Binder substitutions against a clostridial MarR family regulator

The starting design is a helical minibinder of 88 residues that lays its first two helices against a helix of the target, a MarR family winged helix-turn-helix transcriptional regulator from Clostridia. Every structure and binding outcome described here is computed, not measured.

Target sequence: MWEPDEQLLWVLKKLNMDAELLMNRVYEDMGLTAAQGAVLLFILEYPDGTLCSTNIHRILGVARPTVSGLLKRLREKGYIEFRPGPKDDRQKIILVTPRARLLKEALDLRMLEMEHRVLNGITPRDEQTLRSCFRQMDRNLRACRNIYG

Starting design: SDSEERAEALIDIIERRLERLRRRVARLIRRYDRSEREELLEALDEVEDSYIRFLRRMFRDNGFDEELFRRAVRIVRERFRAIRRLAR

Predicted complex (target, then binder):
């Protein structure tokens, strides 16, 4: 009945864990800790001026001092800047620098390199099928979250 | 050959990515002041280095032809030269 590599959800969980370990190597090569890289990528998904430390703490569920430390490191590395919030002077509005906007390009190149290694031995036809299956699984998983929400 | 086709496919990916980068830079410089443009130029140097390292590793790991590698590097350097001209 059961083998670990036959239950796709367990396979996905294991693959994700291994992929994250590879991504940590990419962050380290770029002078970022995994936590710093993750927060920066999160910030890059939002329009400039829409995030502050309070948003990030609340959304990510990470303690305020931890978020503050991560943001301070990102500022020191030239990836973000702070501006006072319009409603609350204590809130620092986050602005993404030109350097950070181009960082994603370097990360994408490293991810493309790793993808080629991970997909070694998979034909273009099988890759196309895999991508199609992942898209359907993504839709199904989103539907499951709505049912349980 | 199959190897040559795979190397050319990689170069095509690079060229498409560099055209997208050019468009992004063109949009960014409209909003940037002189200081921000200087930061962008420094970041472009870092990204160019990332492209060269990417090509070196991919060509090495796949055993692709050295002349194709040199051509790919020339393409990257010429594209970044042009992109930097936009940001000046």
């Amino acid at each position: 009945m059961w083998e670990p590599d036959e239950q796709l959800l367990w396979v996905l969980k294991k693959l994700n864990m291994d992929a994250e370990l590879l991504m940590n190597r990419v962050y380290e090569d770029m002078g970022l800790t995994a936590a710093q890289g993750a927060v920066l990528l999160f910030i890059l998904e939002y329009p400039d001026g829409t995030l502050c430390s309070t948003n990030i703490h609340r959304i990510l569920g990470v303690a305020r001092p931890t978020v503050s430390g991560l943001l301070k490191r990102l500022r020191e590395k030239g990836y973000i800047e702070f501006r006072p919030g319009p409603k609350d002077d204590r809130q620092k509005i986050i602005l993404v620098t030109p350097r950070a906007r181009l960082l994603k390009e370097a990360l994408d190149l490293r991810m493309l390199e790793m993808e080629h290694r991970v997909l070694n031995g998979i034909t273009p036809r099988d890759e196309q099928t895999l991508r199609s299956c992942f898209r359907q699984m993504d839709r199904n998983l989103r539907a499951c979250r709505n049912i349980y929400g | 050959s199959d190897s040559e086709e795979r190397a050319e496919a990689l170069i095509d990916i690079i060229e498409r990515r560099l055209e997208r980068l050019r468009r992004r830079v063109a949009r960014l410089i409209r909003r940037y002041d002189r200081s921000e443009r200087e930061e962008l130029l420094e970041a472009l140097d870092e990204v160019e280095d990332s492209y060269i390292r990417f090509l070196r590793r991919m060509f090495r790991d796949n055993g692709f032809d050295e002349e194709l590698f040199r051509r790919a590097v020339r393409i990257v350097r010429e594209r970044f030269r042009a992109i930097r001209r936009l940001a000046r």

The binder's second helix supplies most of the interface. Its L40, A43, L44 and V47 gather around target L102, Y51 and F54 cover target L109, and M58 reaches target H116. From the first helix, R17 and R24 form salt bridges with target E105. Each candidate is built on and compared with the incumbent, the best design so far. Residues belong to the binder unless marked as the target's.

The first candidate is R17->Q, replacing an arginine that pairs with both E105 and D108 of the target. It is predicted to destabilize the complex severely. Glutamine only grazes target E105 and L109, and the salt bridge between E46 and target R99 also disappears. A shorter, neutral side chain probably cannot satisfy this acidic patch.

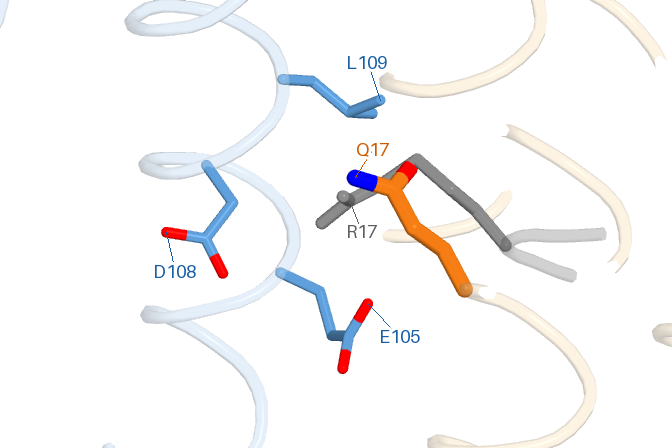
R17->Q beside target E105, D108 and L109, with the old side chain in gray, the new one in orange and target residues in blue. Throughout, dashed lines are the polar contacts of just the one model drawn; a bond that most other predictions lack is treated as absent in the text.

S50->M lengthens a serine that lightly brushes target A106 and L109. For this binder, the change is expected to hinder binding. Methionine settles against target A106, but R17 loses its bridge to target D108 and V47 leaves target E105. The added bulk may nudge the helices out of position.

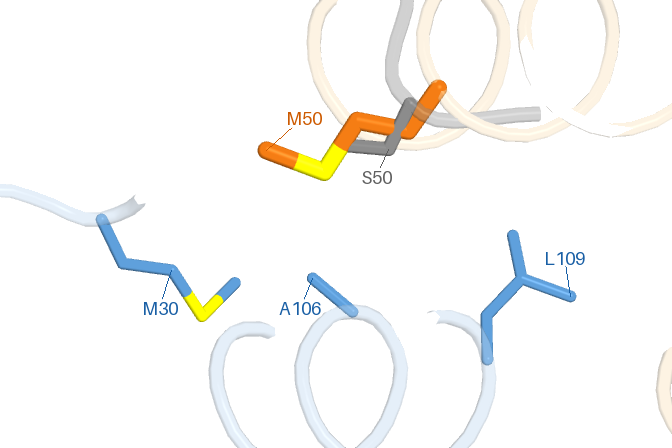
S50->M with target M30, A106 and L109.

R17->I + E39->A + M58->F changes the bridging arginine, a glutamate lying against target P98 and near the like charge of target E81, and a methionine touching target E113 and H116. The takeaway is that predicted binding deteriorates sharply. I17 touches the acidic pair without offering a charge, A39 stays on target P98, and F58 keeps only target H116. Y51 also loses its hydrogen bond to target E105. Removing the arginine is a plausible cause, though the three effects cannot be separated.

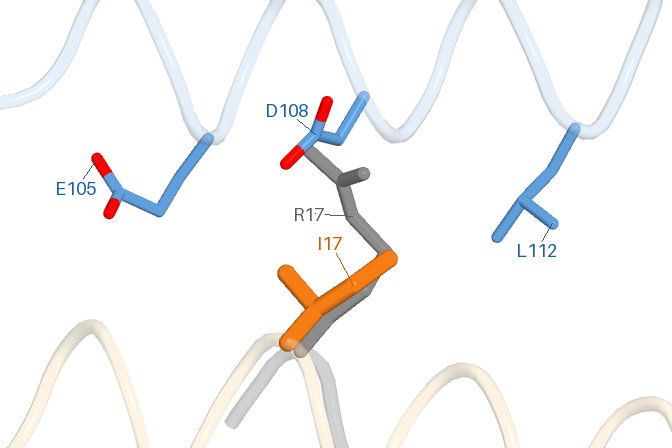
R17->I near target E105, D108 and L112, with the old binder overlaid on the new pose.

D61->F replaces an aspartate that forms a salt bridge with target R117 but sits close to the acidic target E113. The substitution stabilizes the modelled complex, and the candidate becomes the incumbent. The ring lies against target H116, R117 and N120. Broad contact and relief of charge repulsion apparently outweigh the lost bridge.

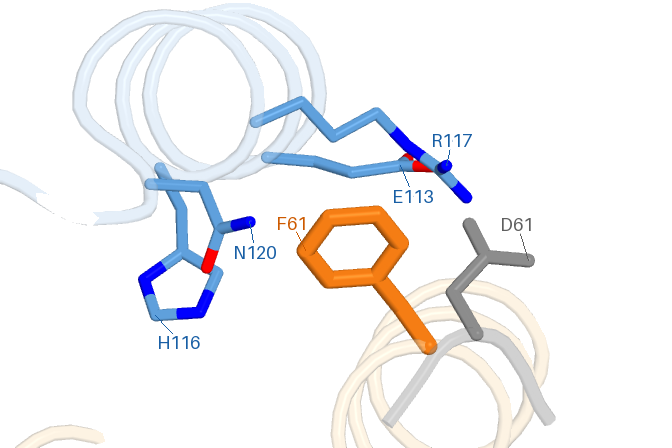
D61->F among target E113, H116, R117 and N120.

E67->R reverses a charge on the third helix, at a position with no persistent target contact. This is predicted to hinder binding greatly. The candidate cannot be placed reliably on the target, and the contacts do not explain why.

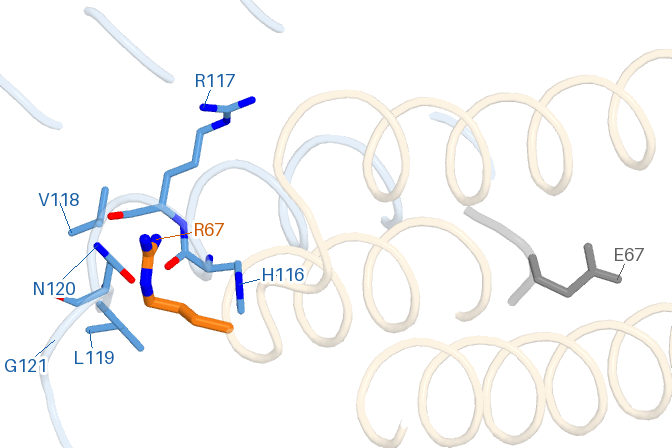
E67->R overlaid on the earlier design's pose, with target residues H116 through G121.

L44->I + V47->P + Y51->R alters the middle of the second helix. L44 and V47 touch target L102, V47 also meets target E105, and Y51 hydrogen-bonds to that glutamate while covering target L109. Predicted binding deteriorates badly, and no dependable binding arrangement emerges. Proline may disrupt the helix and arginine may suit the leucine surface poorly, but neither is tested alone.

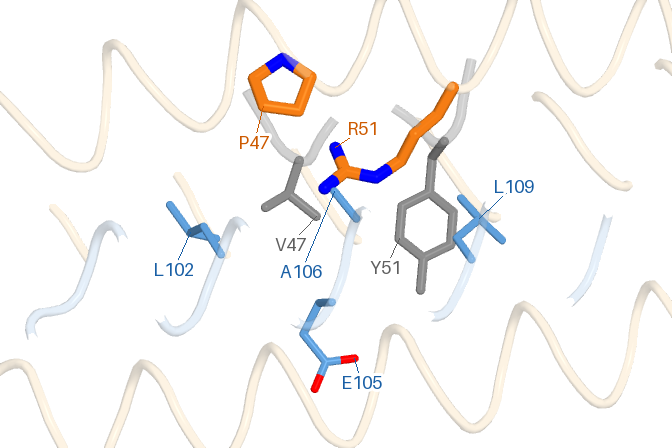
Y51->R and V47->P with target L102, E105, A106 and L109.

R17->N puts a small amide in place of the arginine that bridges target E105 and D108. The computed outcome is a much less stable complex. Asparagine makes only faint contact with target E105. As with glutamine, polarity seems a poor substitute for reach and positive charge.

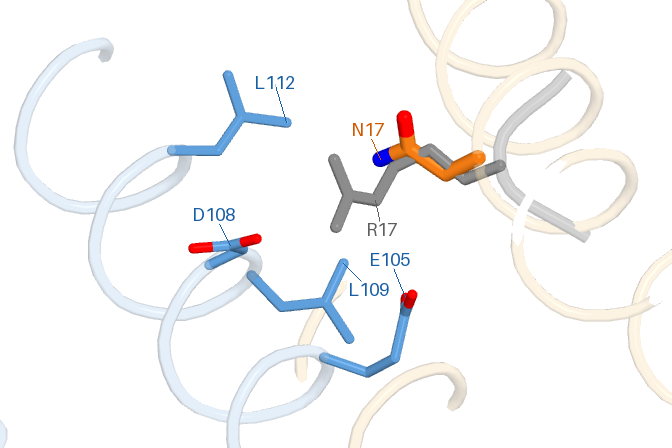
R17->N near target E105, D108, L109 and L112.

Y32->M changes a loop tyrosine resting on target P98. For this binder, it is predicted to be roughly binding-neutral, so the incumbent stays. Methionine keeps the contact, although E39 and L40 lose theirs with the proline and L28 leaves target R101. This edge of the interface appears to tolerate some rearrangement.

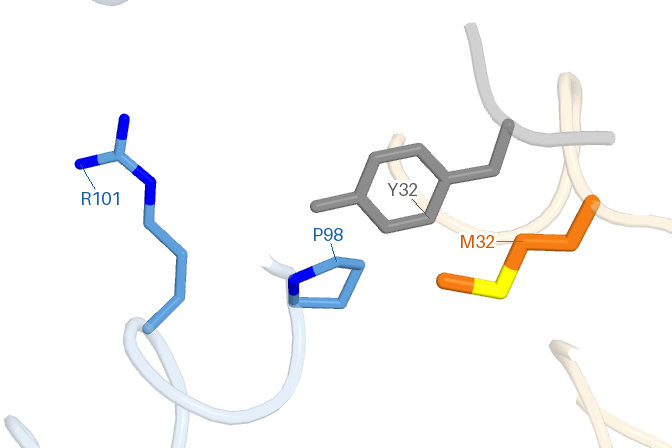
Y32->M beside target P98 and R101.

F61->Y adds a hydroxyl to the ring touching target H116, R117 and N120. Expected binding holds about steady, and phenylalanine is kept. Tyrosine retains target H116 and R117 but not N120, which suggests that the ring matters and the hydroxyl adds little.

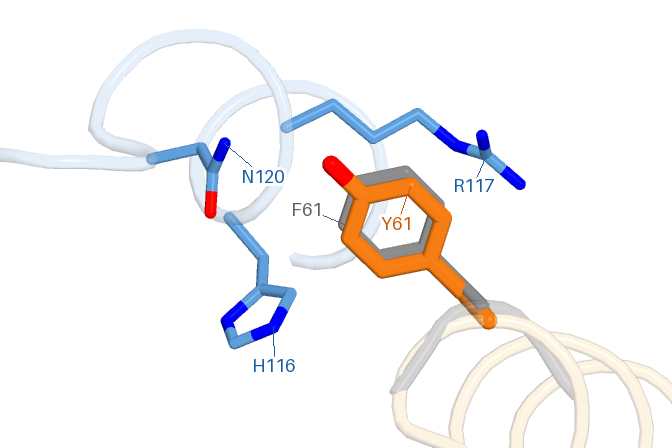
F61->Y with target H116, R117 and N120.

N62->Y replaces an asparagine that touches and hydrogen-bonds to target H116. It leaves the predicted complex essentially unchanged in stability and is not carried forward. Tyrosine also makes the hydrogen bond, while F61 loses contact with the histidine. The neighboring rings may compete for the same surface.

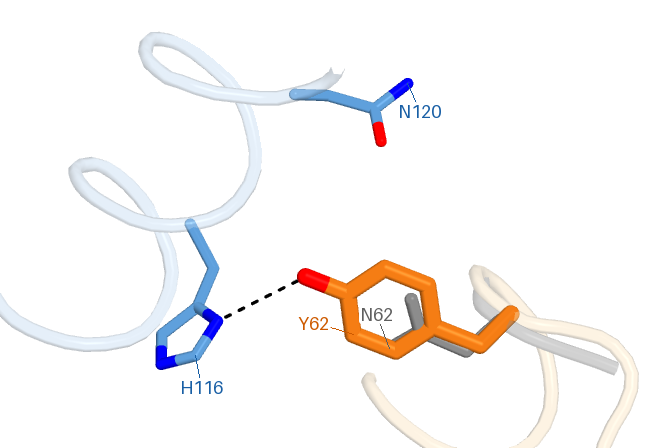
N62->Y near target H116 and N120.

L21->F + E36->Q + F54->Y changes a leucine grazing target L102, a glutamate against target P98, and a phenylalanine spanning target L109, L112 and E113. Together they are predicted to help binding, and all three enter the incumbent. F21 rests on target L102 and E105, Q36 eases away from the proline, and Y54 keeps the old ring's partners. Nearby, L28 gains target L102 and E46 gains target L103. Fuller packing around these leucines may explain the gain, but no single substitution can be credited.

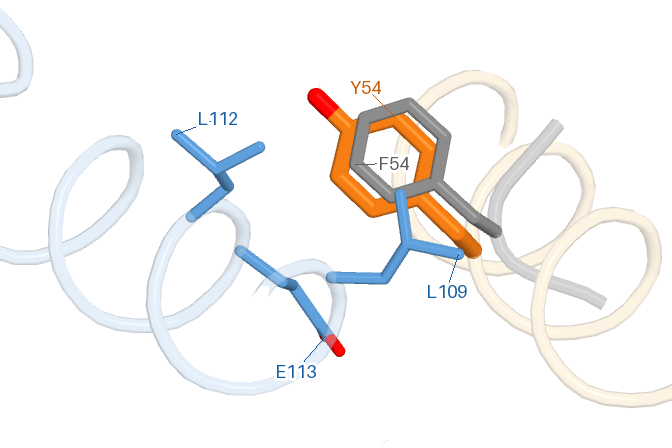
F54->Y against target L109, L112 and E113.

Y32->V + R53->E + M58->S alters the tyrosine on target P98, the methionine on target E113 and H116, and an arginine that bridges target D29 and E113 despite lying near target R110. Here, modelled binding deteriorates. Valine still touches the proline, but E53 and S58 make no lasting contact, and R17 loses its bridge to target D108. An acid facing acids and a serine too short to reach are both plausible contributors.

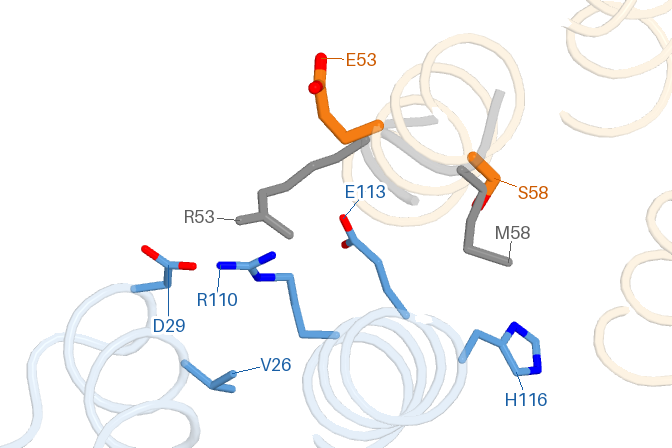
R53->E and M58->S with target V26, D29, R110, E113 and H116.

R17->L + F21->T + L28->Y reworks the first helix. R17 bridges the acidic pair and touches target L112, F21 lies on target L102 and E105, and L28 meets target R101 and L102. The set is predicted to destabilize the complex greatly, with no trustworthy placement of the binder. This fits the other replacements of R17, though the accompanying substitutions may contribute.

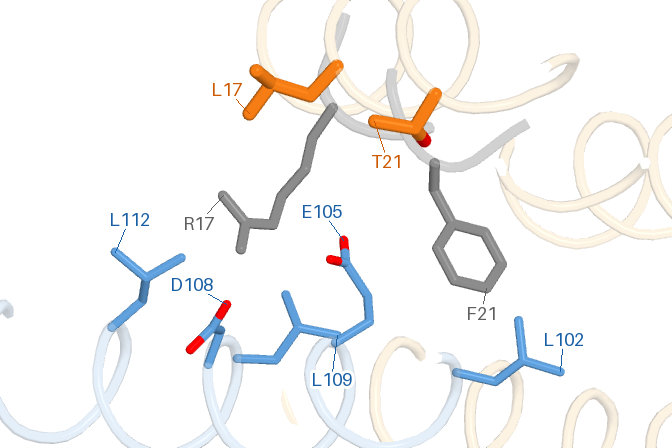
R17->L and F21->T overlaid on the earlier design's pose, with target L102, E105, D108, L109 and L112.

S50->G + Y51->F + F61->L trims three side chains. In this incumbent, S50 touches target A106 and hydrogen-bonds to target R110, Y51 hydrogen-bonds to target E105, and F61 covers target H116, R117 and N120. The combination is expected to hinder binding severely. Both hydrogen bonds vanish, although F51 still lies against target E105 and L109, and L61 finds no steady partner. The losses probably add up, and glycine may also loosen the helix.

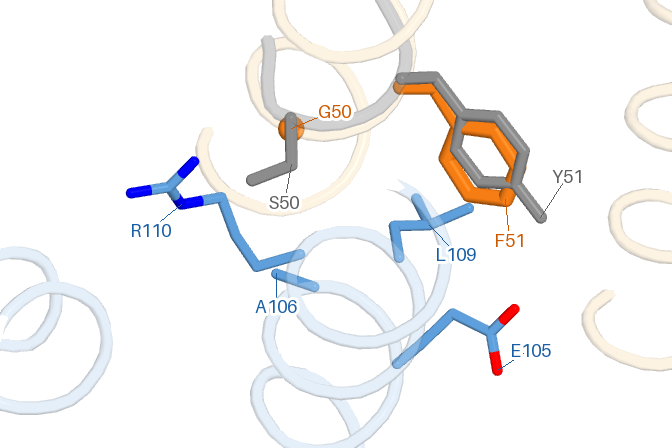
Y51->F and S50->G with target E105, A106, L109 and R110.

L40->F enlarges a leucine nestled against target P98 and L102. Predicted binding falls steeply. Phenylalanine keeps both partners, but L28 loses target L102, E46 loses target L103, and R17 fits less closely against target E105. The ring may wedge the surrounding surfaces apart.

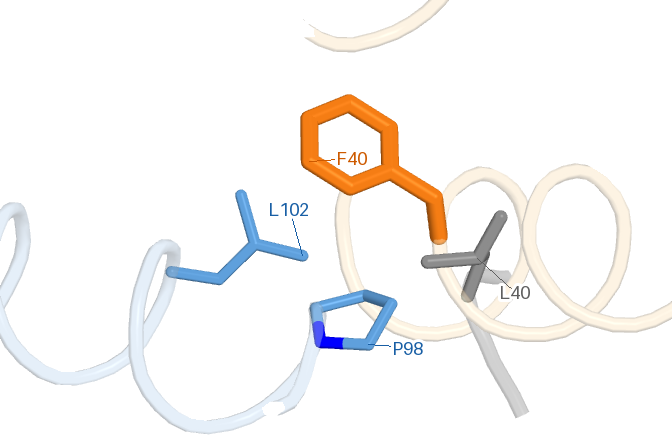
L40->F against target P98 and L102.

S50->L replaces the serine that touches target A106 and hydrogen-bonds to target R110. It destabilizes the computed complex. Leucine keeps the alanine contact but cannot make the hydrogen bond, and R53 loses its bridge to target D29. As with methionine, the site seems too tight for a large nonpolar side chain.

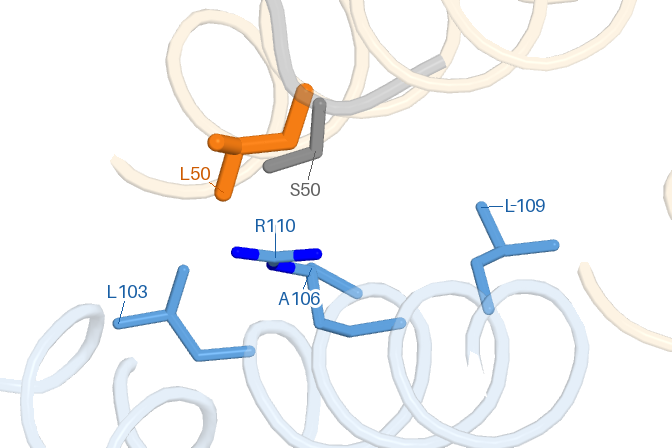
S50->L among target L103, A106, L109 and R110.

Y54->M + R57->A + N62->F replaces the ring over target L109, L112 and E113, an arginine bridging target E113, and the asparagine hydrogen-bonded to target H116. For this binder, the set is predicted to hinder binding markedly. M54 and A57 only skim the target, while F62 touches target H116 and N120 without the hydrogen bond. That new contact probably cannot make up for the thinner packing and lost polar interactions.

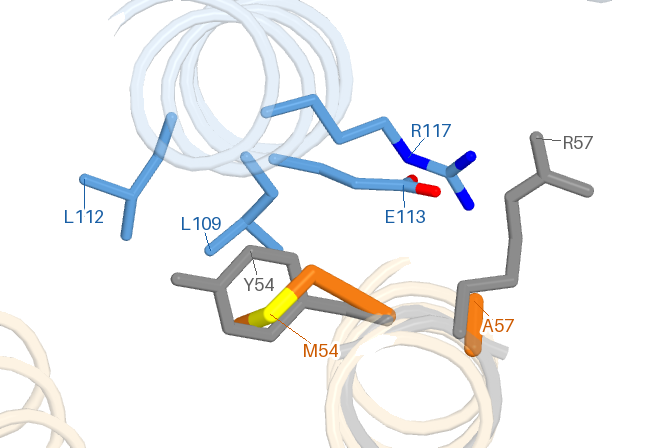
Y54->M and R57->A with target L109, L112, E113 and R117.

The best design overall carries L21->F + E36->Q + F54->Y + D61->F. It is predicted to bind better than the start, with a confidently modelled interface.

Final design: SDSEERAEALIDIIERRLERFRRRVARLIRRYDRSQREELLEALDEVEDSYIRYLRRMFRFNGFDEELFRRAVRIVRERFRAIRRLAR

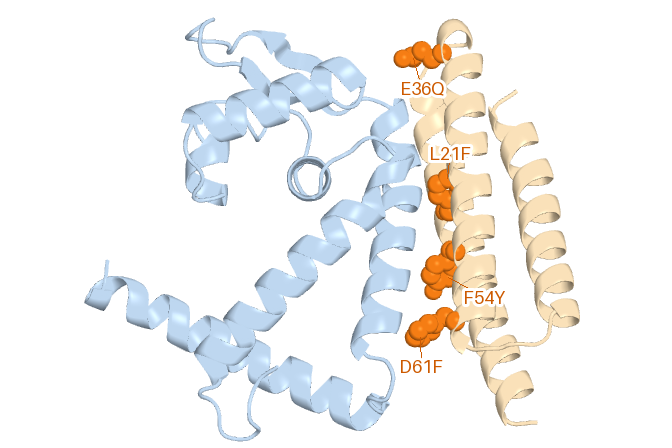
The whole final complex, with the target in pale blue, the binder in pale orange and side chains that differ from the start as orange spheres.

For this target, the predictions favor a nonpolar strip along the second helix, flanked by matched charges. Arginine at binder position 17, facing target E105 and D108, has the clearest support. Leucine suits position 40, a small serine suits 50, and either phenylalanine or tyrosine suits 61, against target H116 and R117. Evidence from combined substitutions also favors aromatics at 21 and 54, a hydrogen-bonding tyrosine at 51, arginines at 53 and 57 near target E113, and methionine at 58. Positions 32 and 62 allow some variation. The predictions argue against neutralizing R17, adding bulk at 40 or 50, placing proline in the contact helix, and reversing the charge of E67, even though it makes no steady contact with the target.